Engineer: The target is an XRE-family HTH domain DNA-binding transcriptional regulator from Alphaproteobacteria.
Target sequence: MNEMVTIPKDEYLRLKAIEEDMADLTSAADILSRIKAGTEELIPSAVVDRLLAGDPPLSVWREHRRLSQAELARQSGVNRIQIIDIEAGRKTGSAATLKKLATALQVDMDDLFDDQDQ
Starting minibinder: MTNLEILRLVKQNPKVQEALKKAKEAGPKEPQHATVELDEYEVEATVEQVDLSGVTDKNAIRVFPPPGQGITVFVFVVIGDPQFLLRLKIRRR

Backbone model:
Amino acid sequence: MNEMVTIPKDEYLRLKAIEEDMADLTSAADILSRIKAGTEELIPSAVVDRLLAGDPPLSVWREHRRLSQAELARQSGVNRIQIIDIEAGRKTGSAATLKKLATALQVDMDDLFDDQDQ
Amino acid sequence: MTNLEILRLVKQNPKVQEALKKAKEAGPKEPQHATVELDEYEVEATVEQVDLSGVTDKNAIRVFPPPGQGITVFVFVVIGDPQFLLRLKIRRR
Repeated sequence: MNEMVTIPKDEYLRLKAIEEDMADLTSAADILSRIKAGTEELIPSAVVDRLLAGDPPLSVWREHRRLSQAELARQSGVNRIQIIDIEAGRKTGSAATLKKLATALQVDMDDLFDDQDQ
Repeated sequence: MTNLEILRLVKQNPKVQEALKKAKEAGPKEPQHATVELDEYEVEATVEQVDLSGVTDKNAIRVFPPPGQGITVFVFVVIGDPQFLLRLKIRRR
């Protein structure tokens, strides 16, 4: 028989926040371990400089992988014109499209979002 | 602001620069810490001297958003000679 415990709502929320912090720390430790083991890719500063300059992320990552737009289209299964439109800023790209591009470029889908929120 | 813009400002912060100096003096066994407040963000920086055999760019950078959360971001940066690993936990206040 399981025993039930009642706690105040504010203490419950505080404990939940601690649990979330611990989960974040575990994820960070896993990433750190991979960096120290040499199994996590590190991005050259030149790539970061382009991203900070506001270059379209899809273009930055594609060129970092040394792929033409045509080659990326072939490897991702995404239409070449769609890639051109995304890089030009004419289209945002659906989540499904960005996932295909991210897989082909070996990056996370979040790396391809153009963060232009104001 | 973007996470990369936050990284650039944090690297220039005097508290982080002091933590880098202390980490160099303390050597690889003692990570150093700094907390930086930037507008609506709080950044917890940890600096640790490391020896990463595969890294040739003295300013190599890796940015990681944690999965499933949009308010906490980890940024890992290898800088300098000797190498230092700068870990940032970025949280919106």

Analyst: The structures here are computed, so every effect on binding is a prediction, not a measurement.

Engineer: Does T72→S/F74→Y bring about stronger binding than the starting design, our parent sequence?

Analyst: No, predicted binding weakens. On binder strand 4, T72 has no lasting target contact, while F74 rests against target D24 and A28. The variant has no reliable pose. Burying tyrosine's hydroxyl may be costly, but neither change is tested alone.

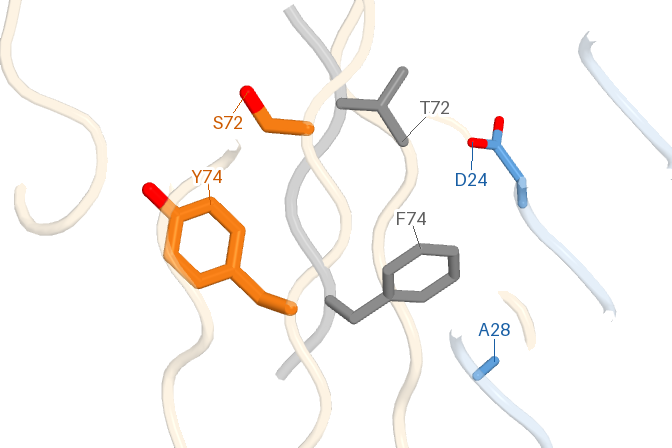
T72→S/F74→Y by target D24 and A28, with old side chains gray, new ones orange and target residues blue. Each close-up shows one of several predicted models, with close polar atoms joined by dashes; the description keeps to bonds found in a majority of the models.

Engineer: Which better describes I61→R: a stronger binder than the parent sequence, or a weaker one?

Analyst: A weaker one, as modeled, with no dependable placement. I61, on strand 3, hydrogen-bonds backbone to backbone with target I43 and packs against target V48. A long, charged arginine probably suits that nonpolar spot poorly.

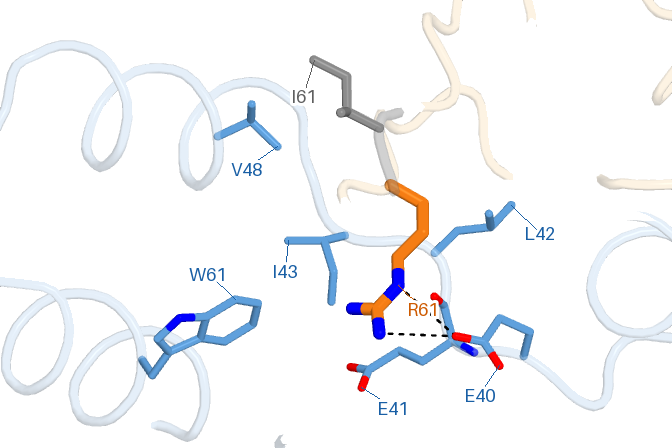
I61→R near target L42, I43 and V48.

Engineer: Would D57→L/L85→W help or hurt the interaction?

Analyst: Hurt, by prediction, and the pose becomes uncertain. Binder loop residue D57 hydrogen-bonds to the backbone of target S45, which leucine's side chain cannot do. L85, on strand 5, lies against target L32 and K36, where tryptophan may be too bulky.

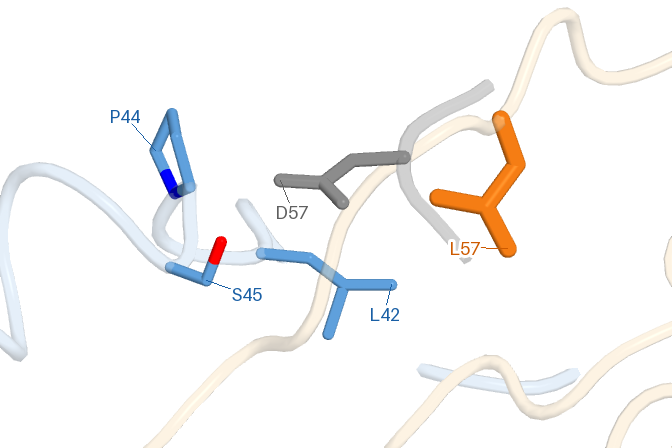
D57→L overlaid on the earlier pose, by target L42, P44 and S45.

Engineer: Does L4→F/L85→E strengthen binding?

Analyst: No, computed binding weakens, and no clear pose emerges. L4, on binder helix 1, nestles against target V48, L51 and L52. Phenylalanine could crowd them, or glutamate at 85 could sit badly beside target L32.

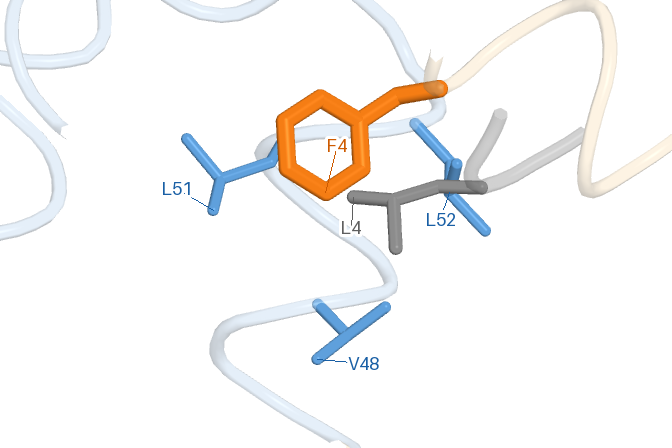
L4→F by target V48, L51 and L52.

Engineer: Is N59→Q/I61→M a stronger or a weaker binder?

Analyst: A weaker one, in the prediction, without a trustworthy pose. N59, on strand 3, only grazes target S45. Methionine keeps position 61 nonpolar but loses isoleucine's strand-favoring branch, which may matter, though the paired change obscures the cause.

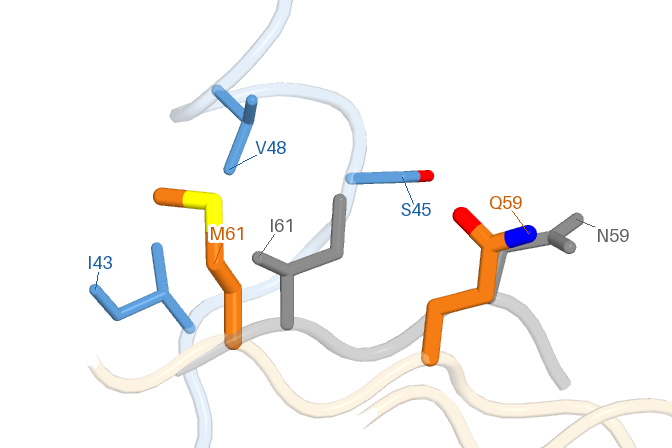
N59→Q/I61→M overlaid on the earlier pose, by target I43, S45 and V48.

Engineer: Would F76→W/L85→E help or hurt?

Analyst: It is predicted to hurt, leaving the binder's placement unresolved. F76, on strand 4, covers target A28, I31, L32 and I35, a nonpolar helix face. Either a larger ring there or a charge at 85 could disturb the packing.

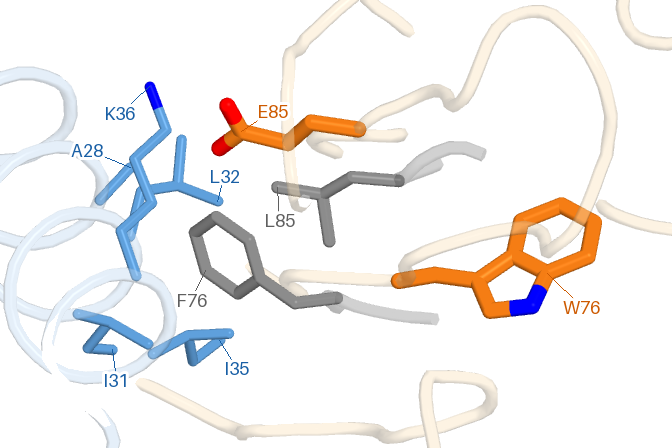
F76→W/L85→E by target A28, I31, L32, I35 and K36.

Engineer: Does F64→L give stronger binding?

Analyst: No, modeled binding weakens. F64, on strand 3, leans on target I31, and the leucine variant finds no convincing pose. Since leucine is also hydrophobic, the ring's size or flatness seems to matter.

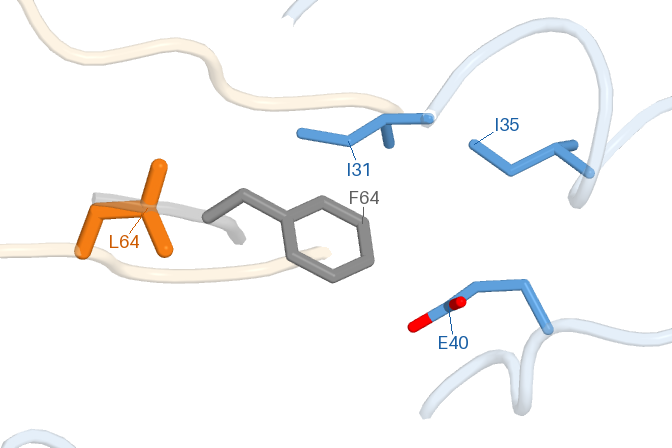
F64→L overlaid on the earlier pose, by target I31, I35 and E40.

Engineer: Which describes D57→K/F64→Y, stronger or weaker?

Analyst: Weaker, as computed, with the pose in doubt. Lysine reverses the charge of the binder residue bonded to target S45, while tyrosine keeps the ring but brings a hydroxyl near target I31. Either could be responsible.

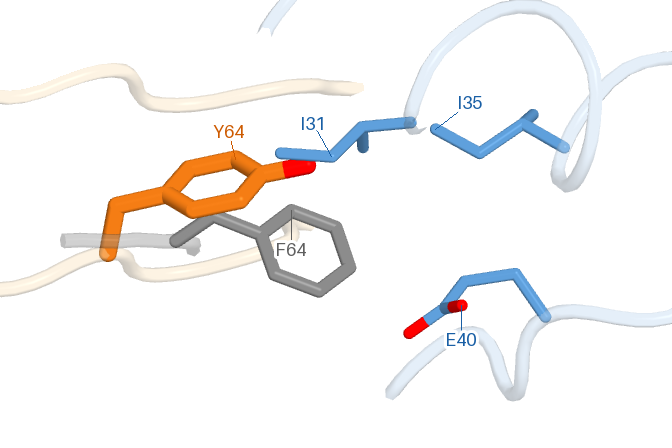
F64→Y overlaid on the earlier pose, by target I31, I35 and E40.

Engineer: Would I61→S help or hurt?

Analyst: Hurt, the prediction says, and no firm pose remains. Serine could still make the backbone bond to target I43, but offers little to pack against target V48. Together with arginine and methionine, this suggests a preference for isoleucine's shape and nonpolar character.

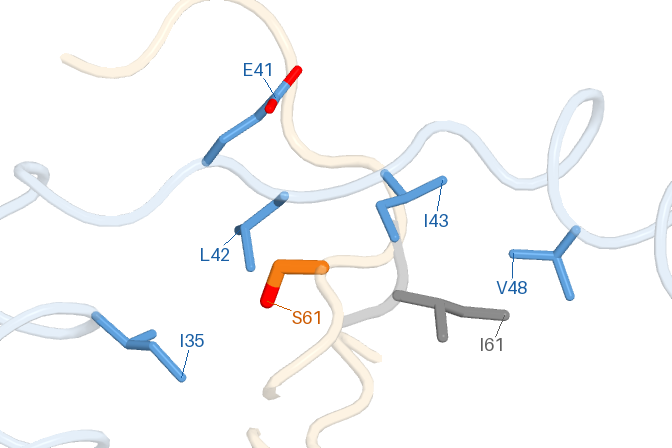
I61→S overlaid on the earlier pose, by target L42, I43 and V48.

Engineer: Does D57→W/F64→K bind more strongly than the parent sequence?

Analyst: No, binding is expected to weaken, and the complex is poorly defined. Tryptophan cannot accept aspartate's hydrogen bond from target S45, and lysine puts a charge where a ring meets target I31. Their effects cannot be separated. None of the changes so far is kept.

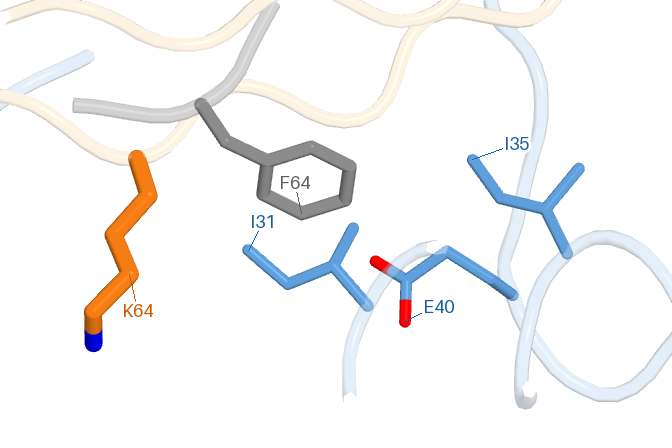
F64→K overlaid on the earlier pose, by target I31, I35 and E40.

Engineer: Is P65→R a stronger binder or a weaker one?

Analyst: A much stronger one, by prediction. In a binder loop, P65 simply rests on target D110. Arginine keeps that contact and adds salt bridges to target D108 and D111, so its positive charge likely complements this acidic patch. The variant becomes the parent sequence.

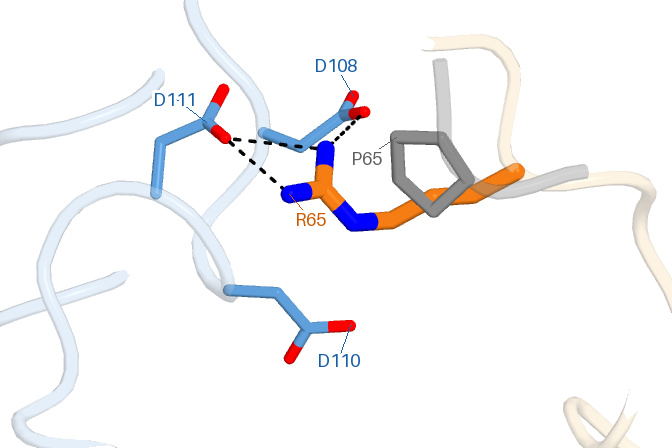
P65→R by target D108, D110 and D111.

Engineer: Would L85→W alone help or hurt?

Analyst: Hurt badly, as modeled. L85 packs against target L32 in the parent sequence, and with tryptophan there is no credible pose. The large ring probably does not fit.

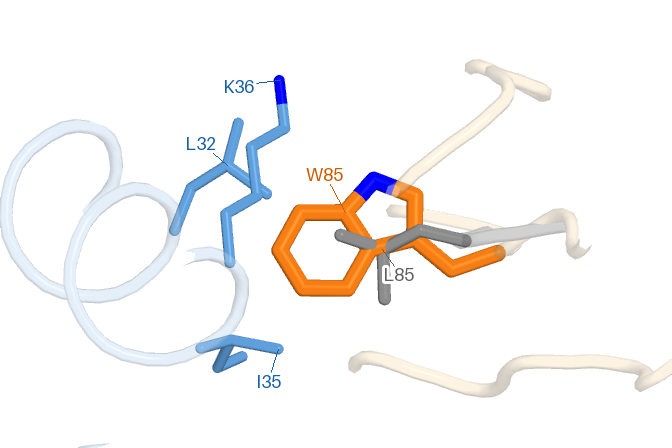
L85→W overlaid on the earlier pose, by target L32, I35 and K36.

Engineer: Does E48→Q/L52→Q strengthen binding?

Analyst: No, predicted binding falls sharply, with no settled pose. Binder E48, on strand 2, forms a salt bridge with target K36, and binder L52, in a loop, lies on target I35 and K36. The glutamines remove a charge and a nonpolar surface, and both losses could contribute.

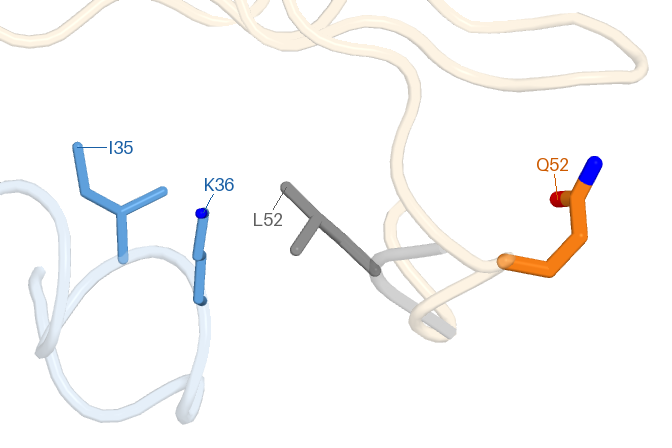
Binder L52→Q overlaid on the earlier pose, by target I35 and K36.

Engineer: Which fits L52→H/A60→V in the binder, stronger or weaker?

Analyst: Far weaker, as computed, and the placement is unreliable. Histidine is a more polar partner than leucine for target I35. A60, on strand 3, sits against target L42, where valine may lack room. This step cannot tell those explanations apart.

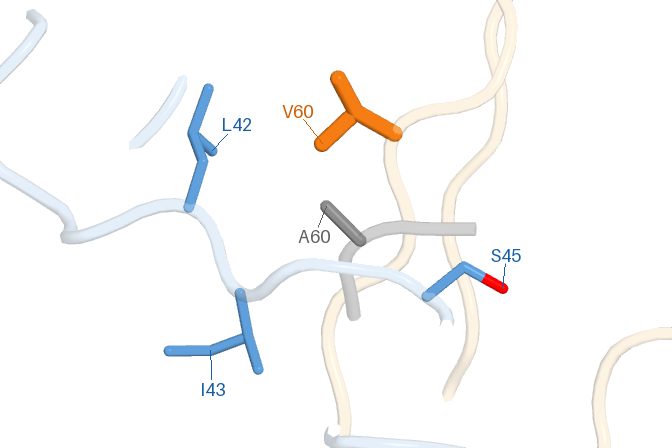
A60→V by target L42, I43 and S45.

Engineer: Would E48→Q/N59→Q help or hurt?

Analyst: It is predicted to hurt. The pose shifts, and binder Q48 loses the salt bridge to target K36. Binder Q59 goes from a glancing touch to a backbone bond with target I43, a hydrogen bond to S45 and packing on V48. Binder N3 and L7 also reach target D114 and L52, respectively. But binder D57 lets go of target S45, and A60 of target L42, so the losses apparently outweigh the gains.

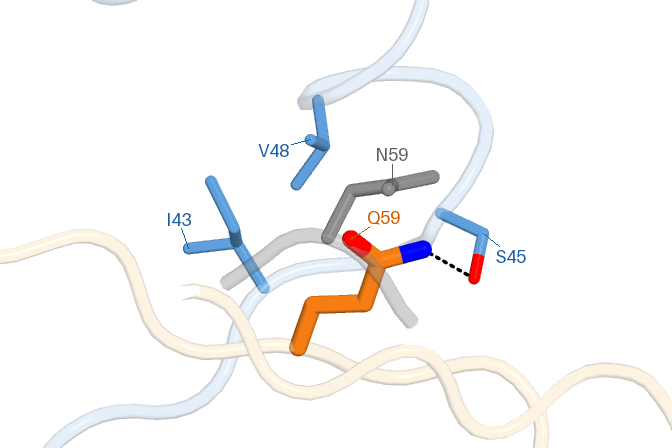
N59→Q by target I43, S45 and V48, with the old binder overlaid on the new pose.

Engineer: Does E40→R/E48→H in the binder bring stronger binding?

Analyst: No, modeled binding is much weaker, with no dependable pose. Binder E40, in a loop, just brushes target Q118. Histidine at 48 gives up the negative charge facing target K36, a plausible cost, though the arginine may contribute.

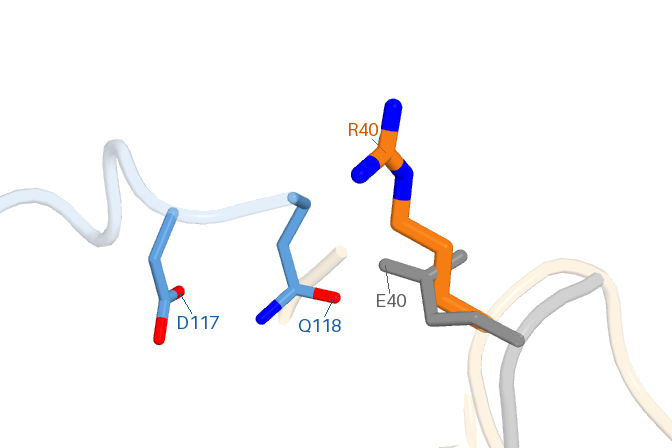
Binder E40→R overlaid on the earlier pose, by target D117 and Q118.

Engineer: Is M1→K/L85→A stronger or weaker?

Analyst: Much weaker, in the prediction, and its position on the target is unclear. M1, at the binder's tip, hardly meets target D115 and Q118. Alanine may be too small to reach target L32 as L85 does, but it is not tested alone. The parent sequence still carries only P65→R.

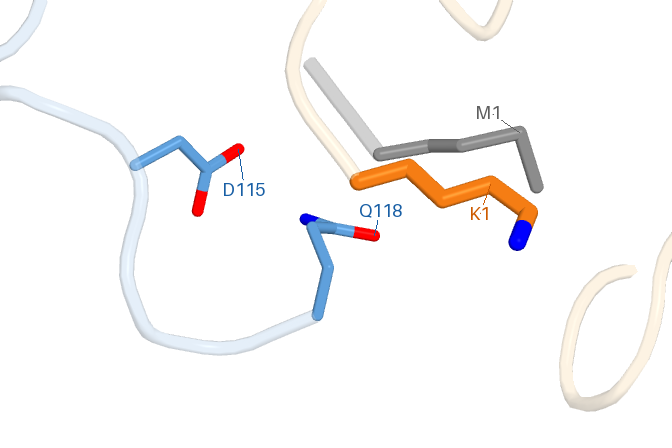
M1→K overlaid on the earlier pose, by target D115 and Q118.

Engineer: Would I71→G help or hurt?

Analyst: Help, as computed. Neither residue at this binder loop position makes a sustained target contact, so contacts do not explain the gain. Glycine might let the loop turn more easily. The change joins the parent sequence.

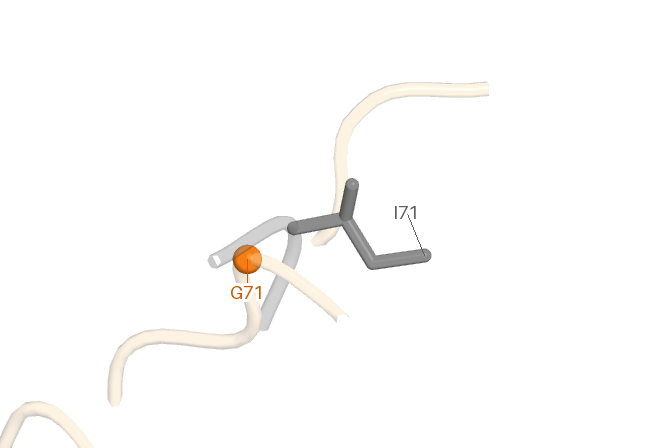
I71→G, with no target residue near enough to draw.

Engineer: Does A45→V/P82→L bring about stronger binding than the parent sequence?

Analyst: Yes, stronger binding is predicted, and both changes are kept. These binder positions, on strands 2 and 5, have no lasting target contact before or after. Valine and leucine suit strands better than alanine and proline, so the effect may come through the fold, though neither can be credited alone.

The pose shifts. Binder L7 and K11 now pack on target V48, and binder R8 on target L52. Binder L4 leaves target V48, and both the E48 salt bridge to target K36 and the D57 bond to target S45 disappear.

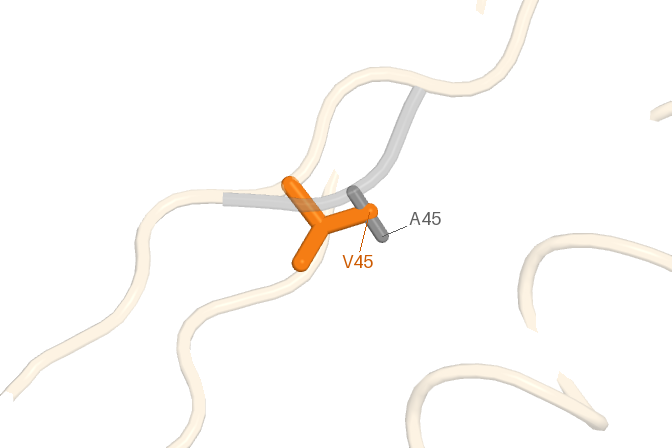
A45→V with the old binder overlaid on the new pose and no target residue near enough to draw.

Engineer: Which design is best overall?

Analyst: The one carrying A45→V/P65→R/I71→G/P82→L. It has a confidently modeled interface and is predicted to bind far better than the start.
Final sequence: MTNLEILRLVKQNPKVQEALKKAKEAGPKEPQHATVELDEYEVEVTVEQVDLSGVTDKNAIRVFRPPGQGGTVFVFVVIGDLQFLLRLKIRRR

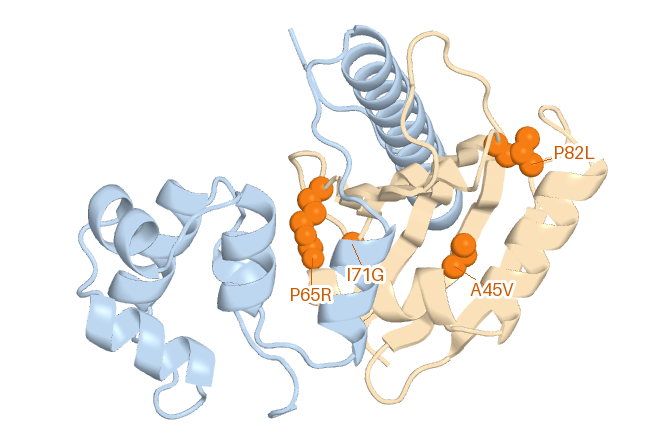
The final complex, with the target pale blue, the binder pale orange and the changed side chains as orange spheres.

Engineer: What does this target want from a binder?

Analyst: The predictions favor nonpolar side chains over the target helix bearing A28, I31, L32 and I35. In the final design, binder F64, F74, F76, V50, L52 and L85 cover it. Binder N59 and I61 pair by backbone with target S45 and I43, while A60 rests on target L42. Binder helix 1 lays L4, L7, R8 and K11 over target V48, L51 and L52.

Around that core, they favor positive charges facing the target's acids. R65 has the clearest support, and it ends up bridging to target D110. Binder R62 pairs with target E40, K11 with D49, R87 with D21 and D24, and K89 with D24. The starting bonds from binder E48 and D57 appear dispensable in the final pose, and changes away from the interface, such as G71, can help.

The predictions argue against arginine or serine at binder position 61, leucine at 64 and tryptophan at 85, each unfavorable alone. Paired changes also suggest, less firmly, avoiding added polarity or altered bulk at binder positions 4, 52, 60, 74 and 76, and a charged or tiny side chain at 85.